Client: The target is the Hpt domain-containing protein from Arthrobacter agilis.

Target sequence: MTRPEHGTRQPTLVDLGVLETLESHLDDARAAHAFVLDYIEGFAERFLRLNVALGDRDLPAAHDAALSLRSSSSMAGAPRLAAHAARLEDAITHGDLQASRQALALIGPCGLETVSELRSLYLNRVLQGSV

Starting minibinder: DEDEEDEEIEKYRKEIEAEMKLLERMAEEIEEKNDGKSNEDLKQLRFLLDDAQYEFDRYPDDEEVLERILARFKVAIVFIR

Consultant: Every structure here, and every verdict on whether binding rises, falls or holds, is computed rather than measured.

Client: How does the binder's R72→Y mutant compare with the starting design, our reference?

Consultant: It is predicted to bind more weakly. On helix 3, R72 lies against the target's F35 and forms a salt bridge with its D38. Tyrosine lacks the charge for that bridge, a plausible cause, though the mutant has no reliable pose to inspect.

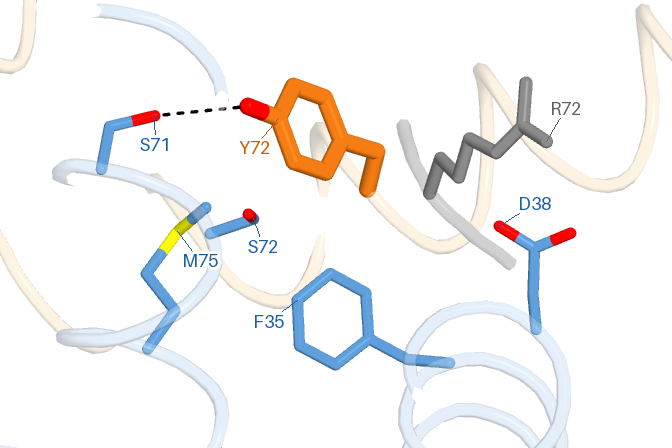
R72→Y near target F35, D38 and S71, with the old side chain gray, the new one orange and target residues blue. The close-ups each come from a single predicted structure, whose polar contacts are dashed; some don't hold up in repeat predictions, and the text doesn't count them.

Client: Quick check on V75→N: gain, loss or wash?

Consultant: A large predicted loss. V75, on helix 3, nestles among the target's L22, F35 and M75. The mutant's placement is uncertain, but a polar amide probably suits that greasy patch poorly.

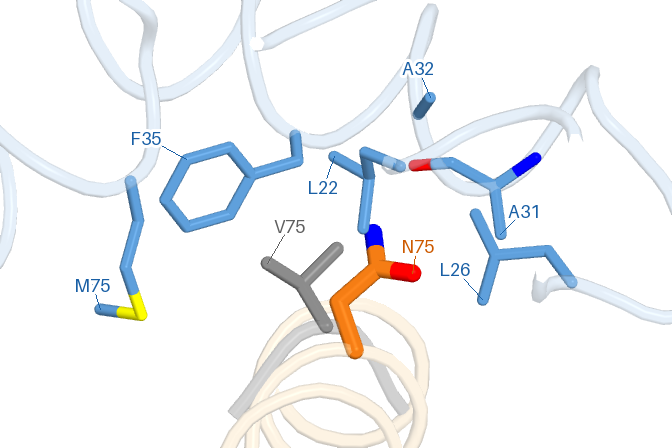
V75→N, overlaid on the reference pose, with target L22, F35 and M75.

Client: Should Q44→P go into affinity maturation?

Consultant: Optional; predicted binding is about the same, so we keep the reference. Q44, on helix 2, touches target S71, while proline touches both L67 and S71. The binder's E40 loses its bridge to target R70, and its F79 leaves target V18. Proline tends to strain helices, yet no net cost shows.

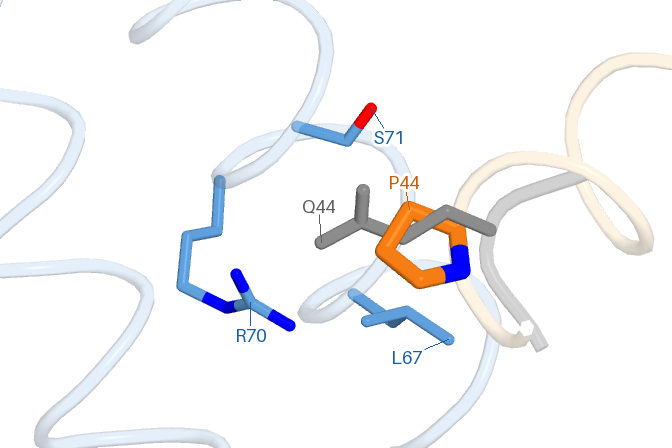
Q44→P beside target L67, R70 and S71.

Client: Do F47→Y, R68→K and F79→L together weaken or strengthen binding?

Consultant: They weaken it, by prediction. In the reference, helix 2's F47 rests on target D64 and L67. On helix 3, R68 pairs with target D38, and F79 covers target V18, L22 and M75. Without a dependable mutant pose, I can't assign blame.

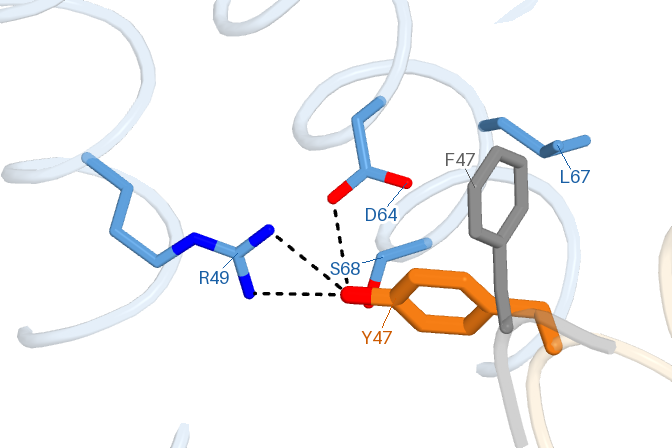
F47→Y with target R49, D64, L67 and S68.

Client: Does K43→R with F79→E help or hurt?

Consultant: It is predicted to help, and this becomes the reference. On helix 2, K43 only grazes target H63 and L67, whereas arginine settles against H63. E79 gives up target V18 and L22, keeps M75 and hydrogen-bonds to S71. The binder's K74 also gains a bridge to target D28. Position 79 apparently needs no aromatic ring, but the credit is shared.

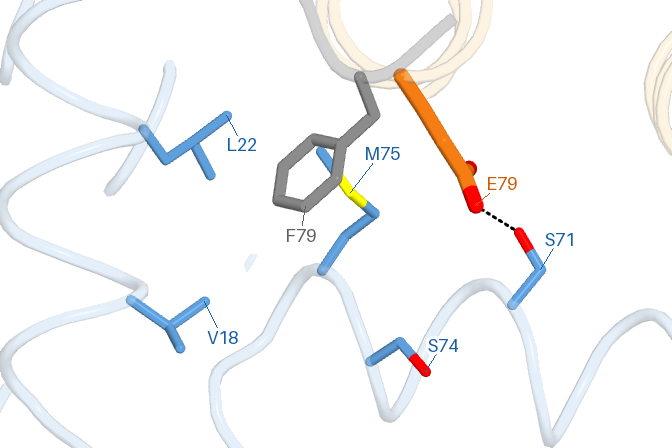
F79→E among target V18, L22, S71 and M75.

Client: Describe how A71→R with K74→R binds against that reference.

Consultant: Far more weakly, as modelled, with no trustworthy pose. Both sit on helix 3, A71 against target A34 and F35, and K74 paired with target D28. Arginine preserves the charge at 74, so I suspect crowding at 71, though the pair doesn't isolate it.

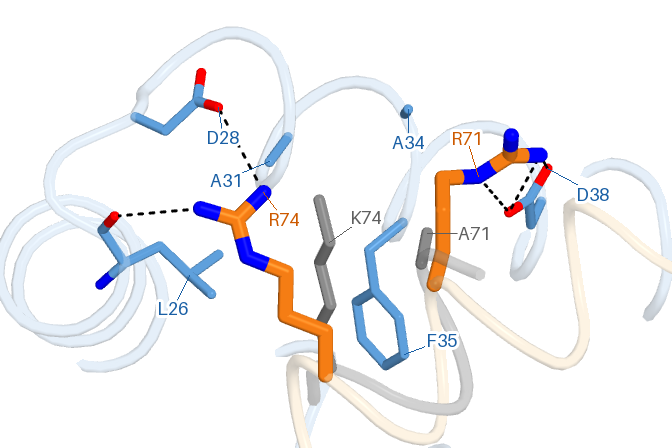
A71→R and K74→R near target D28, A34 and F35.

Client: Gain, loss or wash for F47→L?

Consultant: A predicted gain, which we carry forward. F47 touches target D64, A65 and S68; leucine touches only D64. The binder's E79 loses its hydrogen bond to target S71, and its R72 is no longer close to the like-charged target R46. Easing that repulsion may help, or leucine may fit better; the contacts don't settle it.

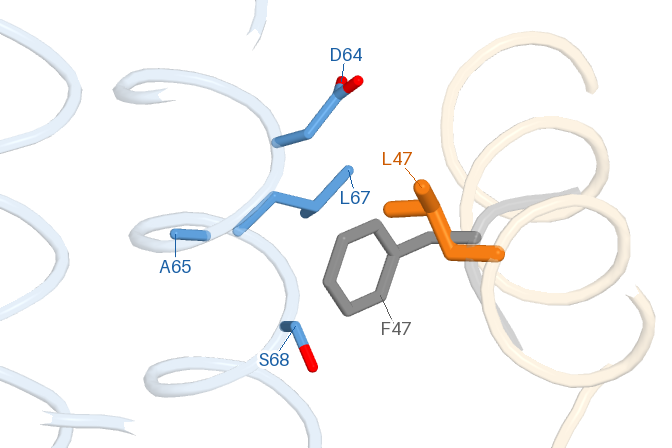
F47→L with target D64, A65, L67 and S68.

Client: Do Q44→V and R72→N belong in the maturation round?

Consultant: Not as a pair; they are expected to undermine binding badly. In the reference, Q44 hydrogen-bonds to target S71 and R72 bridges to target D38. Valine cannot make that bond, and asparagine has no charge. Either could matter, and the mutant finds no convincing position.

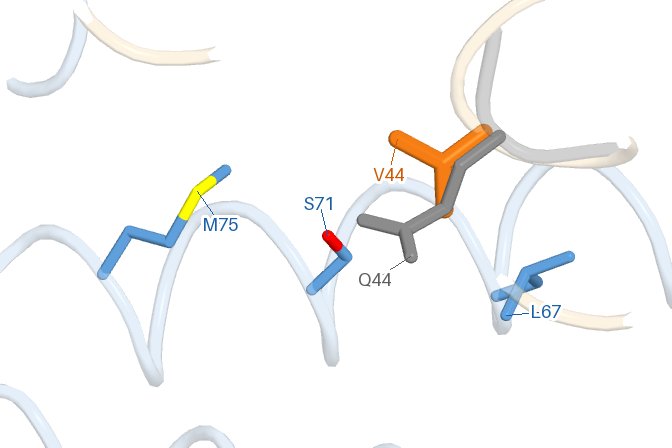
Q44→V, overlaid on the reference pose, near target L67, S71 and M75.

Client: Does E55→R weaken or strengthen binding?

Consultant: It strengthens predicted binding, giving a new reference. E55, on helix 2, has no lasting target contact, but arginine reaches target D38 for a salt bridge, so a positive charge seems to suit this acidic spot. The binder's R72 lets go of D38, and its D51 of target R49. Meanwhile, binder E67 pairs with target R30, R68 meets target L37, and A71 meets target A31.

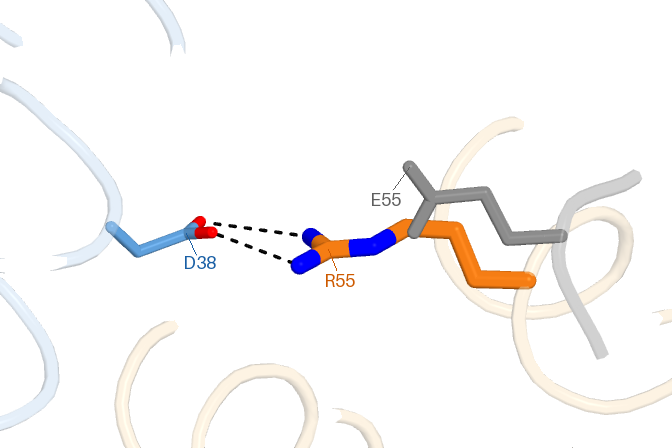
E55→R with target D38.

Client: Does D41→N help or hurt?

Consultant: Neither, computationally, so the reference stands. This helix 2 position makes no persistent target contact with either side chain, which probably explains why its charge matters little.

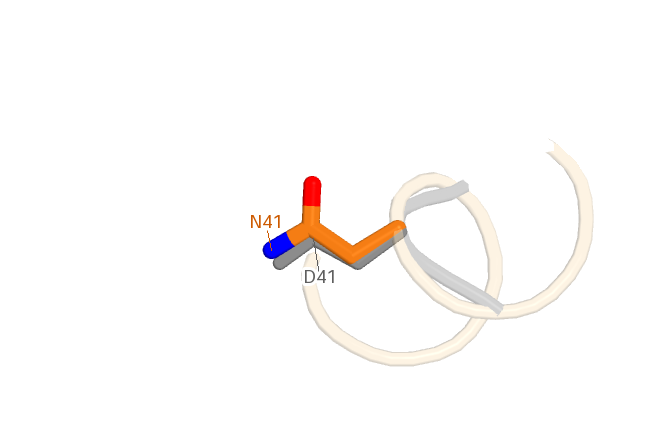
D41→N, with no target residue near enough to show.

Client: How does the mutant with R43→A, A71→S and E79→W compare?

Consultant: It is predicted to bind more weakly than the reference. R43 by now bridges to target D64 and leans on L67; alanine merely brushes L67. S71 in the binder keeps alanine's neighbors, target A31, A34 and F35, but brings a hydroxyl into nonpolar surroundings. W79 touches target S74 and M75, without the hydrogen bond to target S71 that E79 makes in this reference. Any of these could contribute.

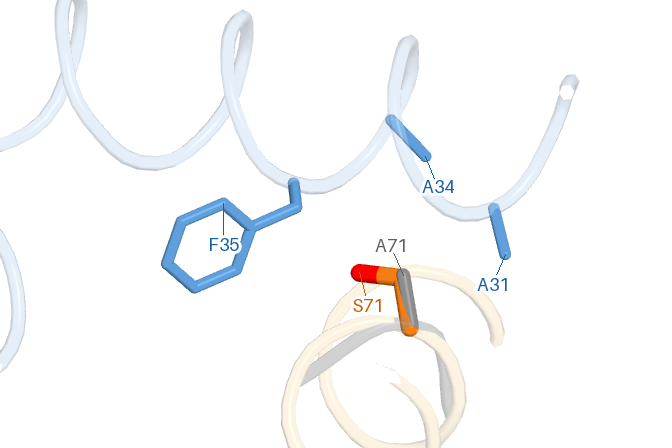
A71→S against target A31, A34 and F35.

Client: Quick check on L47→R, E67→K and R68→N: gain, loss or wash?

Consultant: A heavy predicted loss, with the pose left uncertain. L47 normally touches target D64. On helix 3, E67 pairs with target R30, and R68 with target D38 and E41. Lysine would face a like charge, and asparagine cannot replace R68's bridges, so disrupted charge pairing is a reasonable guess.

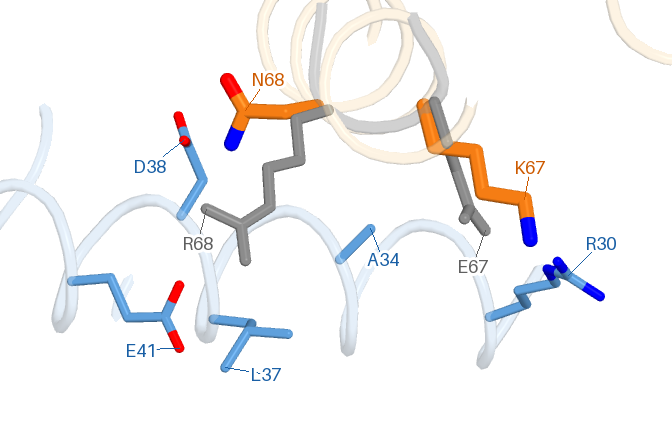
R68→N and E67→K, overlaid on the reference pose, near target R30, D38 and E41.

Client: Should R68→K with A71→Y go forward?

Consultant: No; the prediction is much weaker binding and no settled pose. Lysine keeps R68's charge but lacks its broad, forked tip for engaging target D38 and E41. Tyrosine probably overfills alanine's space against target A31, A34 and F35. Their effects can't be separated.

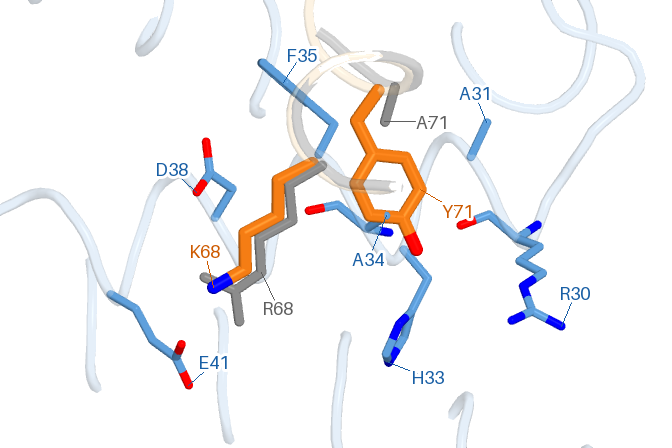
A71→Y and R68→K, overlaid on the reference pose, with target A31, A34, F35, D38 and E41.

Client: Do R55→K, R68→Q and K74→R weaken or strengthen binding?

Consultant: They weaken it sharply in the model, and the binder sits differently. K55 and Q68 hold no stable target contact, so the bridges to target D38 and E41 are gone. Position 74 leaves target D28 for S71 and M75, close to the like-charged target R70. The two original arginines may help fix the binder's orientation.

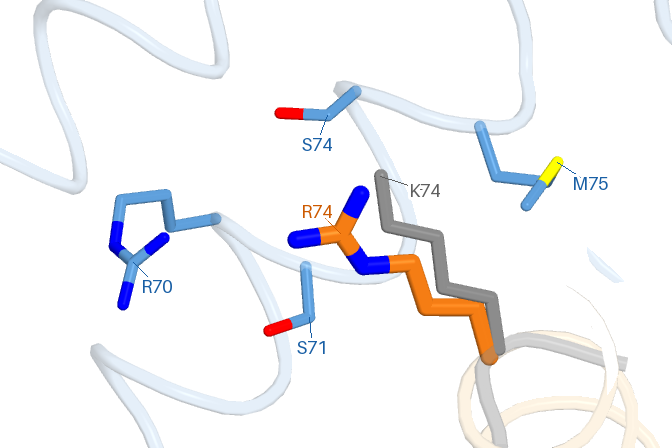
K74→R, with the old binder overlaid on the new pose, near target R70, S71 and M75.

Client: Does I80→L help or hurt?

Consultant: Neither is predicted, and I80 stays. At this end of helix 3, neither side chain engages the target consistently, so a similar nonpolar residue presumably changes little.

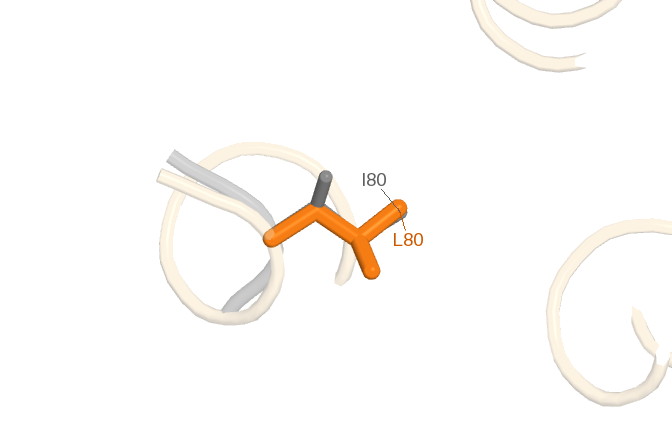
I80→L, with no target residue close enough to draw.

Client: Describe how R72→N alone binds relative to the reference.

Consultant: About equally, by computation, so it isn't adopted here. Asparagine keeps the contact with target F35 and adds a hydrogen bond to D38. Binder Q44 gains target L67, while E79 loses its bond to target S71. With R55 and R68 now bridging to D38, the charge at 72 seems dispensable, which may not have been so before E55→R.

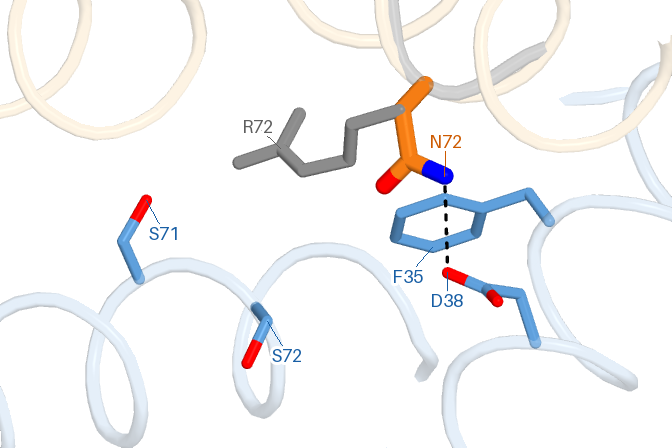
R72→N beside target F35 and D38.

Client: And Q44→A, E67→I and R72→N together: gain, loss or wash?

Consultant: A predicted gain, and all three enter the reference. A44 trades target S71 for nonpolar contact with L67. I67 gives up the bridge to target R30 and only skims A34. N72 again touches target F35 and bonds to D38. Binder K74 loses its bridge to target D28, and E79 its bond to target S71. Since R72→N alone is neutral, the benefit probably involves the other substitutions, but these contacts don't readily explain it.

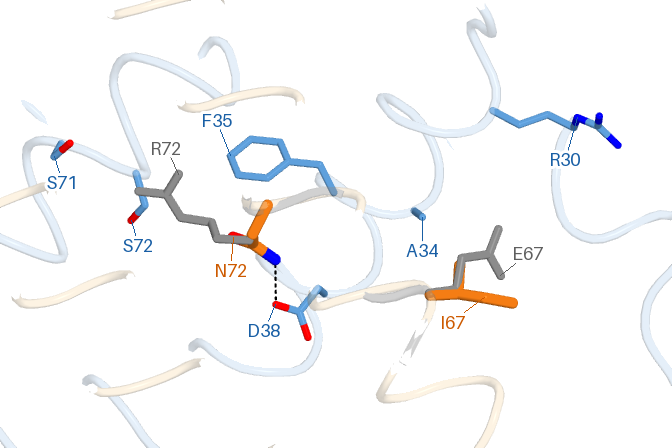
R72→N and E67→I with target R30, A34, F35 and D38.

Client: Should I67→L, V75→E and E79→H go into maturation?

Consultant: No; they are expected to cut binding severely. L67 on the binder touches target R30 and A34, and H79 keeps target M75. E75 retains valine's neighbors, target L22, F35 and M75, but puts a charge among them, and binder V78 comes away from target L22 and L26. Given V75→N, I suspect the glutamate most, though it isn't isolated.

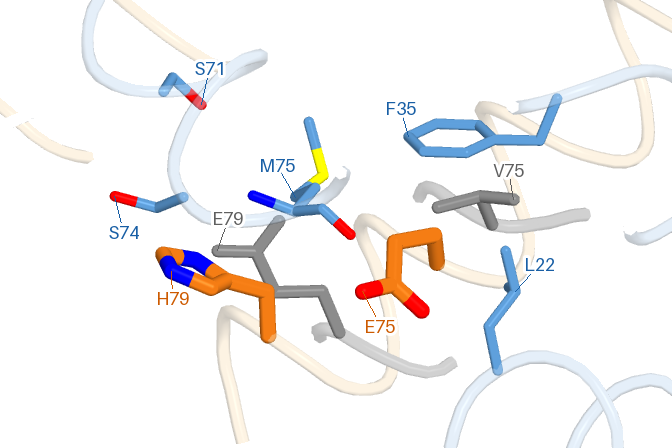
V75→E and E79→H near target L22, F35 and M75.

Client: Does A71→W weaken or strengthen binding?

Consultant: It weakens predicted binding greatly. Alanine fits against target A31, A34 and F35; tryptophan keeps A31 and A34 but reaches D28 instead of F35. The binder's V75 also loses target M75. The ring probably wedges helix 3 away, consistent with the mutants carrying arginine or tyrosine here.

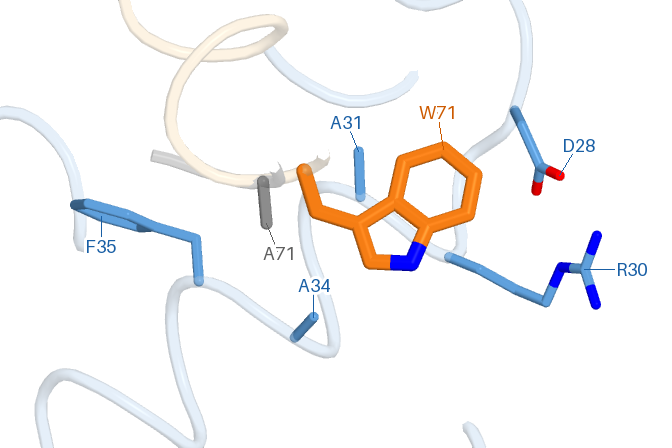
A71→W among target D28, A31, A34 and F35.

Client: Which design comes out best overall?

Consultant: The one carrying K43→R, Q44→A, F47→L, E55→R, E67→I, R72→N and F79→E. It is predicted to bind far better than the start, with a confidently modelled interface.

Final sequence: DEDEEDEEIEKYRKEIEAEMKLLERMAEEIEEKNDGKSNEDLRALRLLLDDAQYRFDRYPDDEEVLIRILANFKVAIVEIR

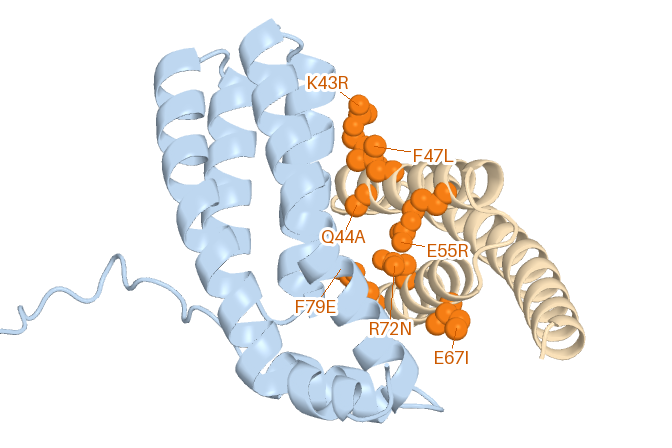
The whole final complex, with the target pale blue, the binder pale orange and side chains that differ from the start as orange spheres.

Client: What does this target want from a binder?

Consultant: The predictions favor a close nonpolar fit along helix 3: tiny A71 against target A31, A34 and F35, V75 among target L22, F35 and M75, and V78 beside target L22, H25 and L26. They also favor arginines facing the target's acids, with R55 at D38, R68 at D38 and E41, and R43 at D64, though only R55 is isolated as a gain.

Along helix 2, leucine is preferred to phenylalanine at 47, alanine at 44 lies against target L67, and E40 pairs with target R70. On helix 3, asparagine suffices at 72 with R55 present, and glutamate is accepted at 79. The conservative changes at 41 and 80 make little difference.

The predictions argue against bulk at 71 and polar or charged side chains at 75. Replacing R68 also looks risky, although that evidence comes only from combined substitutions.